Q: The target is a helix-turn-helix type 11 domain-containing protein: MNIVDYIPVGYQNAVTRKQLCILTGLSDRKVRDLIADARRETPIINQQDSKGYYIPDTGSIIDMCALRRYVKQEEHRLKSIGWSLKAARRAAGDE

The starting antibody Fv, numbered sequentially along each chain, is: VH: EVKLVESGGDLVKPGGSLKLSCAASGFTFSDYDMSWVRQTPDKRLEWVATISISGGSTYYPDSVKGRFTISRDNAKNTLYLQMSSLKSEDTAMYYCARNQFPGMEDMRYWGQGTTVTVSS VL: DIELTQSPSSLTVTAGEKVTMSCKSSQSLFNSEFDKNFLTWYQQKPGQPPKLLIYWASARLSGVPDRFTGSGSGRDFTLTISSVQAEDLAVYYCQNTLNNRVTFGAGTKLELK

Folding the sequences together gives this model.
């Protein structure tokens, strides 16, 4: 199953995880896992405003702004993981 | 690639019977509700039947209820429409379609159609 | 039964023009569980089966060009083509998908000069 077929384009069309469970017939856990896998290939945004998931519409300035914010947030998470990893590697003697 | 191929359309007399088939490939057939939609000679589209994933639920408009039976064989990836007591108003191109979502009749993929003509 | 009235029945336009067509429902198509209007637009080119363009009134299917925009709510819906291309020559149908009471509009035929 490709969860991307169930996730609409455009913020105005967003669907919640509960709605995705109904649309797919899958458990909440399975839907979460499929979204995580799909994010490797496709940007899937959730603005945490109870509207749910959508794929940004490339013709929408608002959606593209949301995509840029998502990228920035993921870059900050990556830097944070790198900092913690650096400390752990030093403690393990890999430096 | 999703592919739906209808067959079994024919010329029949009023009161006759006909069974249509739709061969599905390129997707997991048992994951999707399936439908028949027809297009009459005046180009109007009419929904004819929907069947659930397992075949446990079937749905029809009043115009065909009691005369048409939708069925599926998930082992053979095949959808069927058994038509009986055919009337001239049943003359149409019959399309096999894959529903986008369960419980919703948005038709994501359509076959090429098979023609049924009911005429004296 | 829910009746869908499409207007106009036909349009003739020049390539590059903006086109707007209407679908009006006898009953509201809003579904409160999904917070969506259950109205679908199809395109049917000559000699081809219908092709889904837009569902839930405004959700474009993947691969549909962004010149196609669906809008409206309740009973009144619009399909807009911002700059018509030669390949957009087709009949456009709206469909209600509410509660197994599936009905289609009669279609709007788009022709190019």
């Amino acid at each position: 199953m490709n969860i991307v077929d169930y996730i609409p384009v455009g913020y105005q069309n967003a669907v919640t995880r509960k709605q995705l469970c109904i649309l797919t017939g899958l458990s909440d856990r399975k839907v979460r896992d499929l979204i995580a896998d799909a994010r490797r290939e496709t940007p899937i945004i959730n603005q945490q405003d109870s509207k749910g998931y959508y794929i940004p519409d490339t013709g929408s300035i608002i959606d593209m702004c949301a995509l840029r914010r998502y990228v920035k947030q993921e870059e900050h998470r990556l830097k944070s993981i790198g900092w913690s990893l650096k400390a752990a590697r030093r403690a393990a003697g890999d430096e | 690639e999703v592919k739906l191929v209808e067959s079994g359309g024919d010329l029949v007399k009023p009161g006759g019977s006909l069974k249509l088939s739709c061969a599905a490939s390129g997707f997991t057939f048992s994951d999707y509700d399936m439908s028949w939609v027809r297009q009459t000679p005046d180009k109007r589209l009419e929904w004819v039947a929907t069947i659930s994933i397992s075949g446990g639920s079937t749905y029809y408009p009043d115009s065909v209820k009691g005369r048409f039976t939708i069925s599926r064989d998930n082992a053979k990836n095949t959808l069927y429409l058994q038509m009986s007591s055919l009337k001239s108003e049943d003359t149409a191109m019959y399309y096999c379609a894959r529903n986008q979502f369960p419980g919703m009749e948005d038709m994501r993929y359509w076959g090429q159609g098979t023609t049924v003509t009911v005429s004296s | 039964d829910i009746e869908l009235t499409q207007s106009p029945s036909s349009l003739t336009v020049t390539a590059g023009e903006k086109v707007t067509m209407s679908c009006k429902s006898s009953q509201s198509l809003f579904n409160s569980e999904f917070d969506k209007n259950f109205l679908t637009w199809y395109q049917q080119k000559p000699g081809q089966p219908p092709k889904l363009l837009i569902y839930w009134a405004s959700a474009r299917l993947s691969g549909v060009p962004d010149r196609f925009t669906g809008s409206g709510s309740g009973r009144d819906f619009t399909l807009t083509i911002s700059s018509v291309q030669a390949e957009d020559l087709a009949v456009y149908y709206c469909q209600n998908t509410l509660n197994n009471r599936v009905t289609f509009g009669a279609g709007t035929k788009l022709e190019l000069k």

A: All structures and binding outcomes here are computed predictions, not measurements.

Q: The first candidate pairs heavy R108->D with light F34->Y. The arginine grazes target D5, while the phenylalanine rests against target Q19, I22 and L23, its backbone hydrogen-bonding to Q19. Is that a gain, a loss or neutral for binding?

A: A large predicted loss. No reliable pose emerges, so the new contacts are unknown. An acid near target D5 or a hydroxyl beside the hydrophobic residues could be responsible.

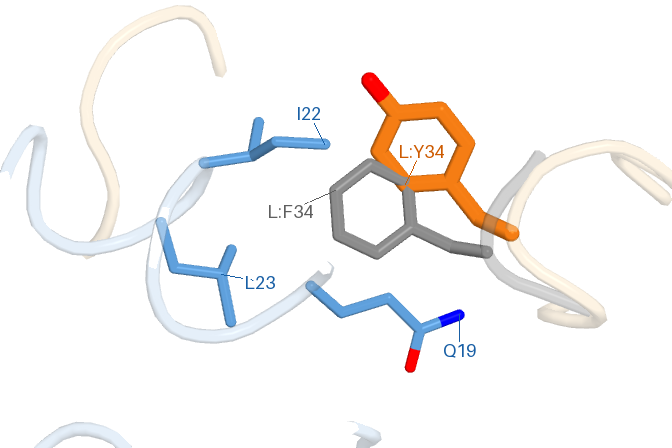
Light F34->Y is overlaid on the parent pose near target Q19, I22 and L23, with the old side chain gray, the new orange and the target blue. Dashes in these pictures mark polar contacts in a single prediction; the description keeps to bonds found in a majority of the models.

Q: Light F34->A changes that same phenylalanine, and light S58->N replaces a serine whose backbone and side chain hydrogen-bond to target N13. Better, worse or tie?

A: Far worse in the prediction, with no dependable pose. Removing the ring from target I22 and L23 plausibly costs hydrophobic contact, though neither mutation is isolated.

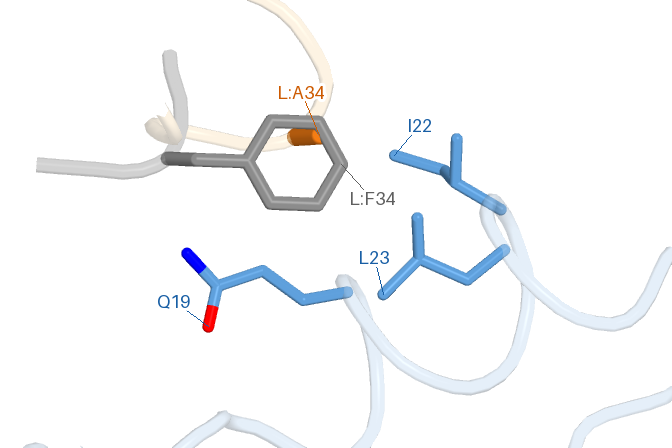
Light F34->A is shown with target Q19, I22 and L23.

Q: Heavy P102, in CDR-H3, lies against target L23. Does P102->D affect binding?

A: It seems to: predicted binding weakens sharply, and the antibody cannot be placed with confidence. A carboxylate probably pays heavily for shedding water beside leucine.

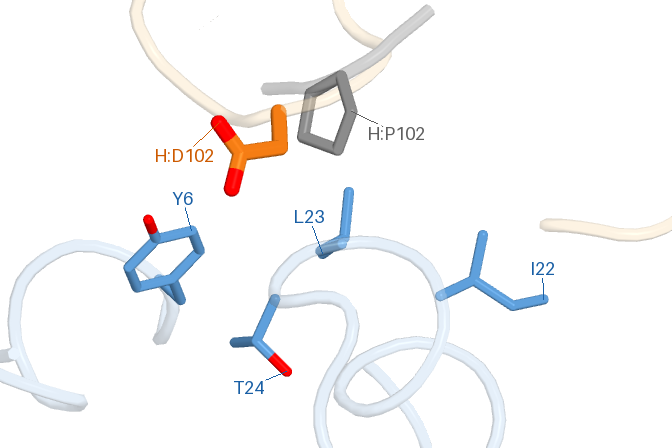
Heavy P102->D is overlaid on the parent pose beside target Y6, I22, L23 and T24.

Q: Is heavy P102->H, at that same contact with target L23, bad news for binding?

A: No, good news: predicted binding rises, and this becomes the parent sequence. Histidine forms a backbone-to-backbone hydrogen bond with target L23 and touches target G25. Heavy D31 and Y32 gain contact with target M1 and Y6 respectively, while light F34 and S58 lose their backbone hydrogen bonds. Unlike proline, histidine has a backbone NH to donate, and it may help by offering that without aspartate's charge.

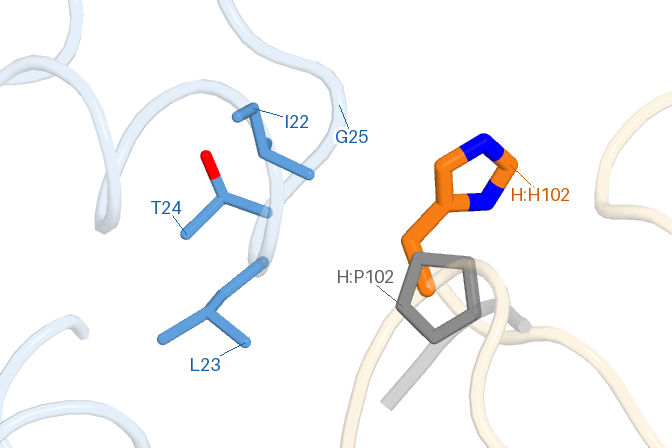
Heavy P102->H is shown with target I22, L23, T24 and G25.

Q: Light S58, in CDR-L2, still hydrogen-bonds to target N13. Following S58->R, how does the candidate compare with the parent sequence?

A: It is predicted to bind better, and the mutation is kept. Arginine only brushes target Q12 and N13, and light D66 now lies near the like-charged target D57, so the contacts don't explain the gain.

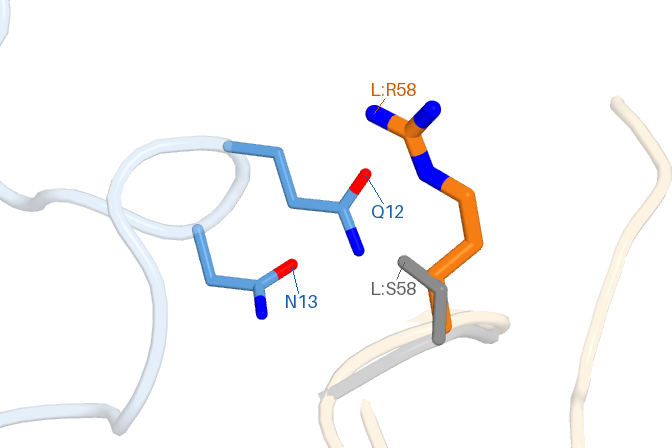
Light S58->R is shown with target Q12 and N13.

Q: Heavy M104, in CDR-H3, leans on target L23. Would skipping M104->F mean missing a better binder?

A: No, predicted binding is about the same, so the parent sequence stays. Phenylalanine also meets target L23, and light D66 is no longer close to target D57. Either hydrophobic side chain seems to serve.

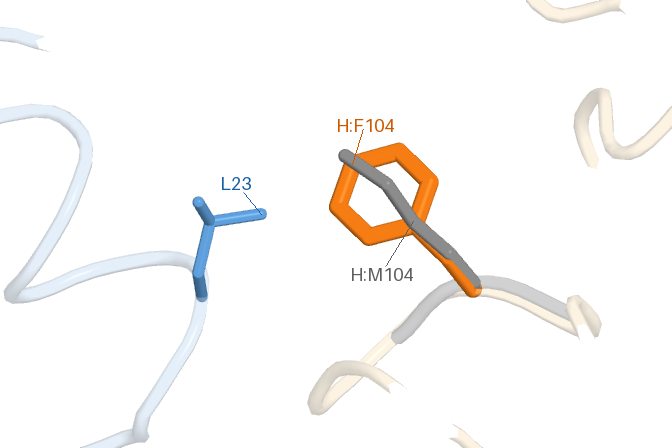
Heavy M104->F is shown with target L23.

Q: Heavy F101, in CDR-H3, nestles against target Y6 and L23. Is F101->G a gain, a loss or neutral?

A: A large predicted loss. Glycine hardly reaches either residue. Heavy H102 shifts from target G25 to L23, and light E33 and F34 pick up contacts, but these apparently cannot replace the ring's hydrophobic surface. Glycine may also loosen the loop.

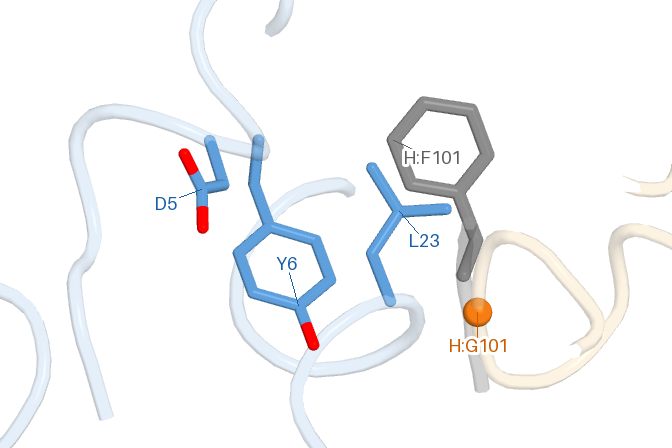
Heavy F101->G is shown with target D5, Y6 and L23.

Q: Heavy M107->F in CDR-H3 comes with light V102->P in CDR-L3. Neither original residue has a consistent target contact. Better, worse or tie?

A: Better, by prediction, and both join the parent sequence. Neither new residue holds a target contact, but heavy R108 now lies against target D5 and hydrogen-bonds to its backbone, while light D66 is no longer near target D57. The benefit may come through loop shape, and cannot be assigned to either mutation.

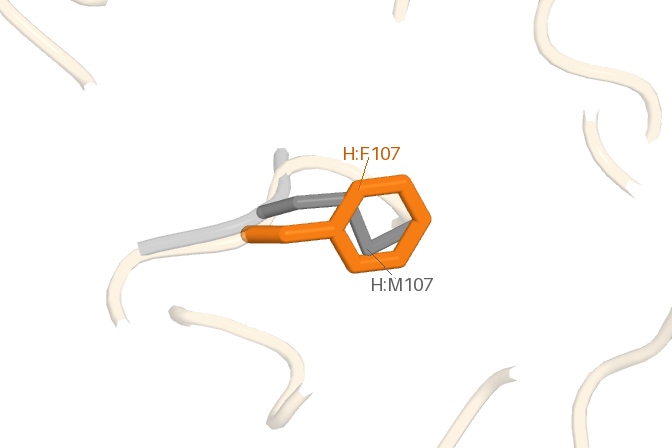
Heavy M107->F is shown with no target residue close enough to draw.

Q: Heavy R98, at the base of CDR-H3, forms a salt bridge with target D5. Does R98->F affect binding?

A: It seems to: modelled binding weakens greatly. Phenylalanine makes no lasting target contact. Heavy Y32, H102 and M104 lose their packing against target Y6, G25 and L23 respectively, although other contacts form, including heavy Q100 with target Y6. This wider rearrangement may matter more than the lost charge pair.

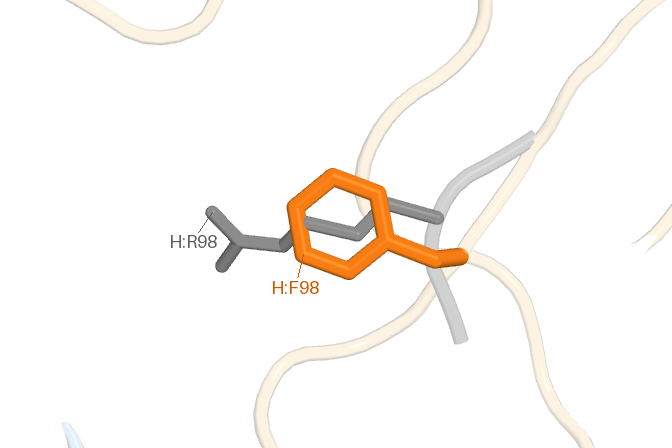
Heavy R98->F is shown with the parent overlaid on the new pose and no target residue close enough to draw.

Q: Consider heavy Y32->N and R98->K with light K36->L and R60->K. Heavy Y32 touches target Y6, and heavy R98 pairs with target D5. Light K36 contacts target N13 and hydrogen-bonds to the target A14 backbone, while light R60 pairs with target D57. Is this bad news?

A: Yes, predicted binding suffers badly, leaving no trustworthy pose. Leucine's side chain cannot donate a hydrogen bond, and lysine keeps arginine's charge without its geometry, but the individual effects are unresolved.

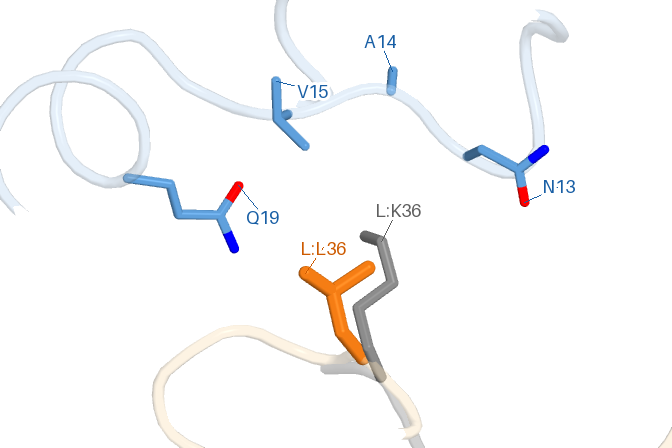
Light K36->L is shown with target N13, A14, V15 and Q19.

Q: Heavy M104 still touches target L23. Following M104->F in the current parent sequence, how does binding compare?

A: It is predicted to be comparable, so methionine stays. The ring keeps the contact with target L23, again suggesting an even hydrophobic exchange.

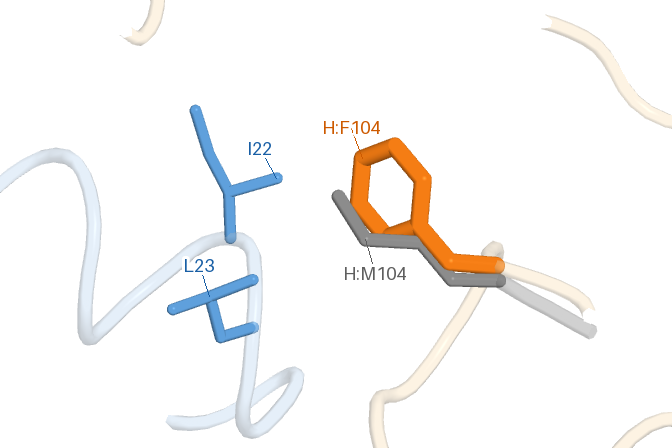
Heavy M104->F is shown with target I22 and L23.

Q: Another candidate combines heavy R98->N and R108->I with light E33->I and K36->G. Both arginines form salt bridges with target D5. Light E33 touches target I22 and bonds through its backbone to target Q19, and light K36 holds target N13 and A14. Would dropping it mean missing a better binder?

A: No, drop it: predicted binding declines steeply, with no credible pose. Stripping polar partners from two regions while altering both loops is a plausible cause, though no single mutation can be blamed.

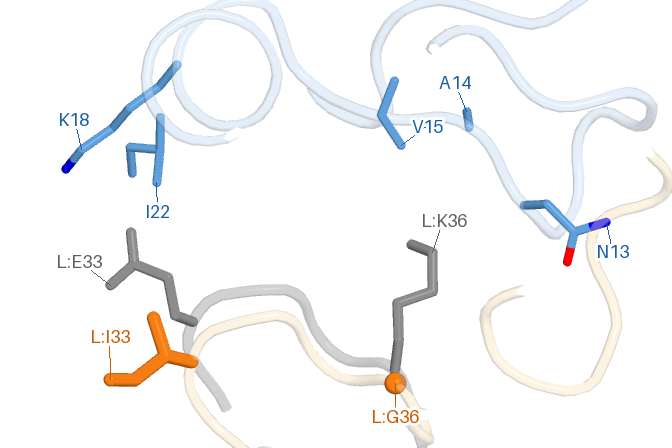
Light E33->I and K36->G are shown with target N13, A14, V15, K18 and I22.

Q: Take heavy D31->N, Y32->F and Q100->I with light R58->I. Heavy D31 and light R58 touch target M1 and Q12 respectively, hydrogen-bonding to their backbones. Heavy Y32 rests on target Y6, which heavy Q100 skims. Gain, loss or neutral?

A: A predicted loss. Heavy N31 still touches target M1, but both hydrogen bonds disappear and the other new residues make only glancing contact. Heavy R98 and R108 also lose interactions with target D5. The cost may be cumulative.

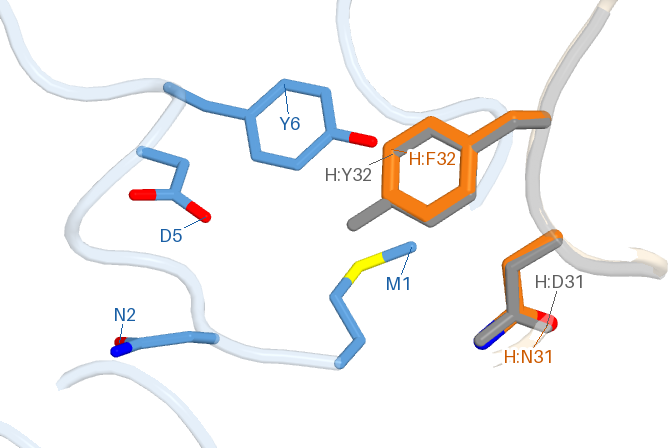
Heavy D31->N and Y32->F are shown with target M1, N2, D5 and Y6.

Q: Heavy N99, in CDR-H3, has no regular target contact. Is N99->H better, worse or a tie?

A: A predicted tie, and it is not kept. Histidine doesn't engage the target either. Heavy Y32 leaves target Y6, and target D5 loses its salt bridge to heavy R98 and its backbone bond to heavy R108, suggesting those contacts are dispensable here.

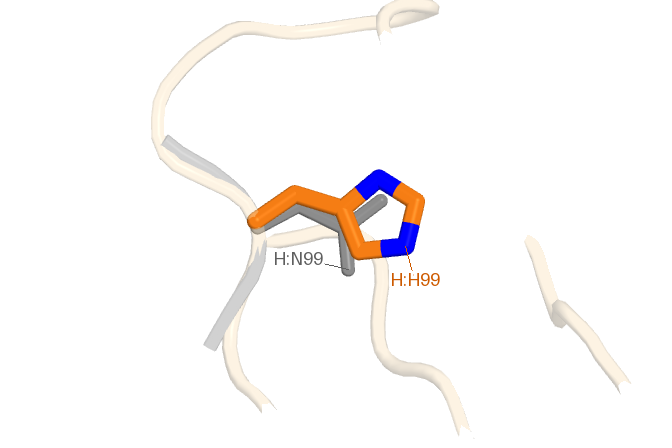
Heavy N99->H is shown with no target residue close enough to draw.

Q: Heavy Y32->P and F101->Y come with light Y55->R and W56->Y. Both heavy residues touch target Y6, and F101 also meets target L23. Light Y55, in the framework, grazes target P8, while light W56 covers target P8, V15 and L23. Is this bad news?

A: Yes, expected binding suffers severely, and the pose is uncertain. Changing these aromatics together probably disrupts the hydrophobic fit, and proline may distort CDR-H1.

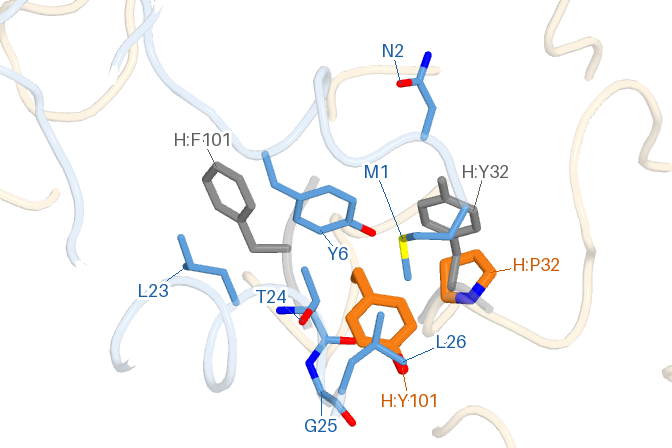
Heavy F101->Y and Y32->P are overlaid on the parent pose near target residues including M1, Y6 and L23.

Q: Heavy H102 bonds to the target L23 backbone and touches target T24 and G25. Light E33 contacts target Q19 and I22. Following heavy H102->F and light E33->Q, how does the candidate compare?

A: It is predicted to bind worse than the parent sequence. Both positions keep their contacts, which therefore don't explain the decline. Histidine's polarity or glutamate's charge might matter.

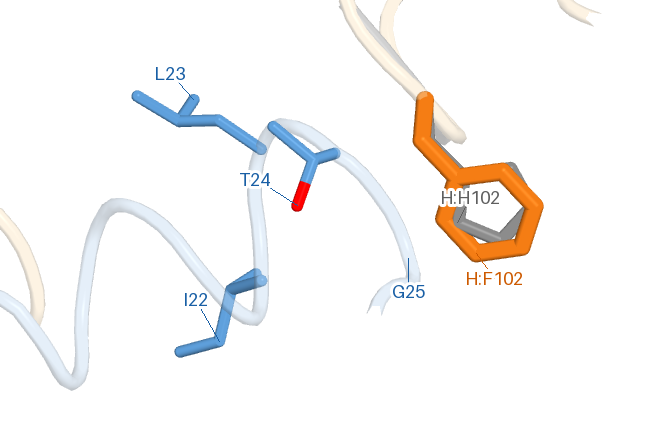
Heavy H102->F is shown with target I22, L23, T24 and G25.

Q: Consider heavy I53->N, Q100->M, M104->F and D106->E. Heavy I53, in CDR-H2, and D106 lack stable target contacts. Heavy Q100 skims target Y6, and heavy M104 touches target L23. Would dropping this candidate mean missing a better binder?

A: Yes, keep it: it is predicted to bind better and becomes the parent sequence. Heavy F104 spans target I22 and L23, heavy M100 brushes target D5 and Y6, and the other two still lack stable contacts. Heavy R108 lets go of target D5. Broader hydrophobic coverage may help, but M104->F alone is neutral, so the gain seems to depend on accompanying changes.

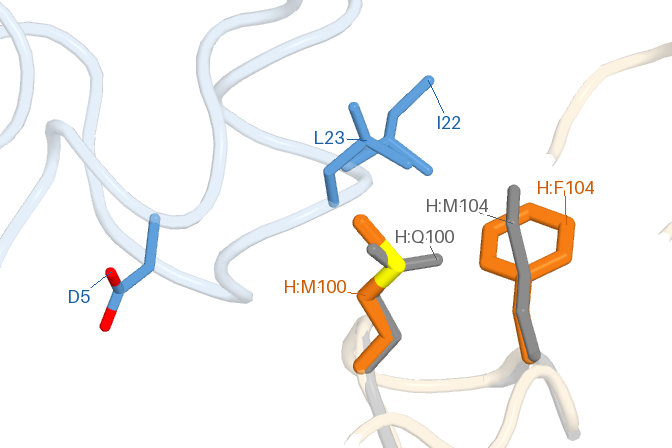
Heavy M104->F and Q100->M are shown with target D5, I22 and L23.

Q: Light N99, in CDR-L3, has no persistent target contact. Is N99->T a gain, a loss or neutral?

A: Neutral in the prediction, so it is not adopted. Threonine doesn't engage the target either. The salt bridge from heavy R98 to target D5 disappears, again without evident cost.

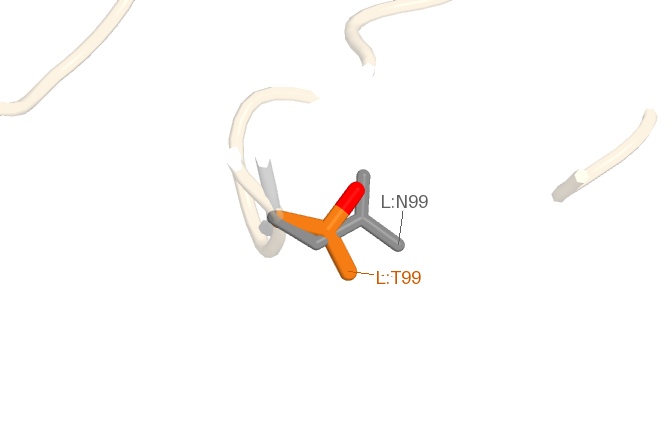
Light N99->T is shown with no target residue close enough to draw.

Q: Which design comes out best overall?

A: The one carrying heavy I53->N, Q100->M, P102->H, M104->F, D106->E and M107->F, with light S58->R and V102->P. Its interface is confidently modelled, and its predicted binding is far better than the starting design's: VH: EVKLVESGGDLVKPGGSLKLSCAASGFTFSDYDMSWVRQTPDKRLEWVATISNSGGSTYYPDSVKGRFTISRDNAKNTLYLQMSSLKSEDTAMYYCARNMFHGFEEFRYWGQGTTVTVSS VL: DIELTQSPSSLTVTAGEKVTMSCKSSQSLFNSEFDKNFLTWYQQKPGQPPKLLIYWARARLSGVPDRFTGSGSGRDFTLTISSVQAEDLAVYYCQNTLNNRPTFGAGTKLELK

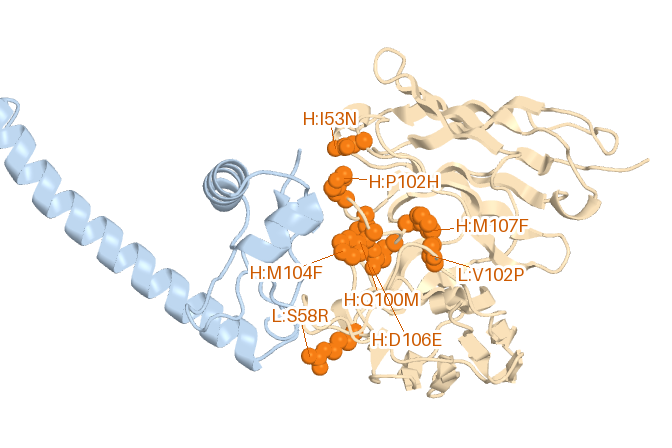
The final complex shows the target in pale blue and the antibody in pale orange, with side chains that differ from the start as orange spheres.

Q: What does this target want from a binder?

A: The predictions favor hydrophobic cover around target L23 and the nearby Y6, P8, V15 and I22. Aromatics at heavy F101, light F34 and light W56 supply it, with phenylalanine or methionine at heavy 104. The evidence is clearest for heavy F101, since the two light residues change only alongside others. At heavy 102, they favor histidine, whose backbone bonds to target L23.

Around that patch, the favored design places polar partners: heavy D31, light K36 and light R58 for the backbones of target M1, A14 and Q12, the light E33 backbone for target Q19, and light R60 for target D57. Arginine is favored at heavy 98, although its salt bridge to target D5 appears dispensable.

The predictions argue against aspartate at heavy 102, glycine at heavy 101, phenylalanine at heavy 98, and replacing several polar or aromatic contacts at once. They also reward some loop changes away from the target, as with heavy F107 and light P102 together.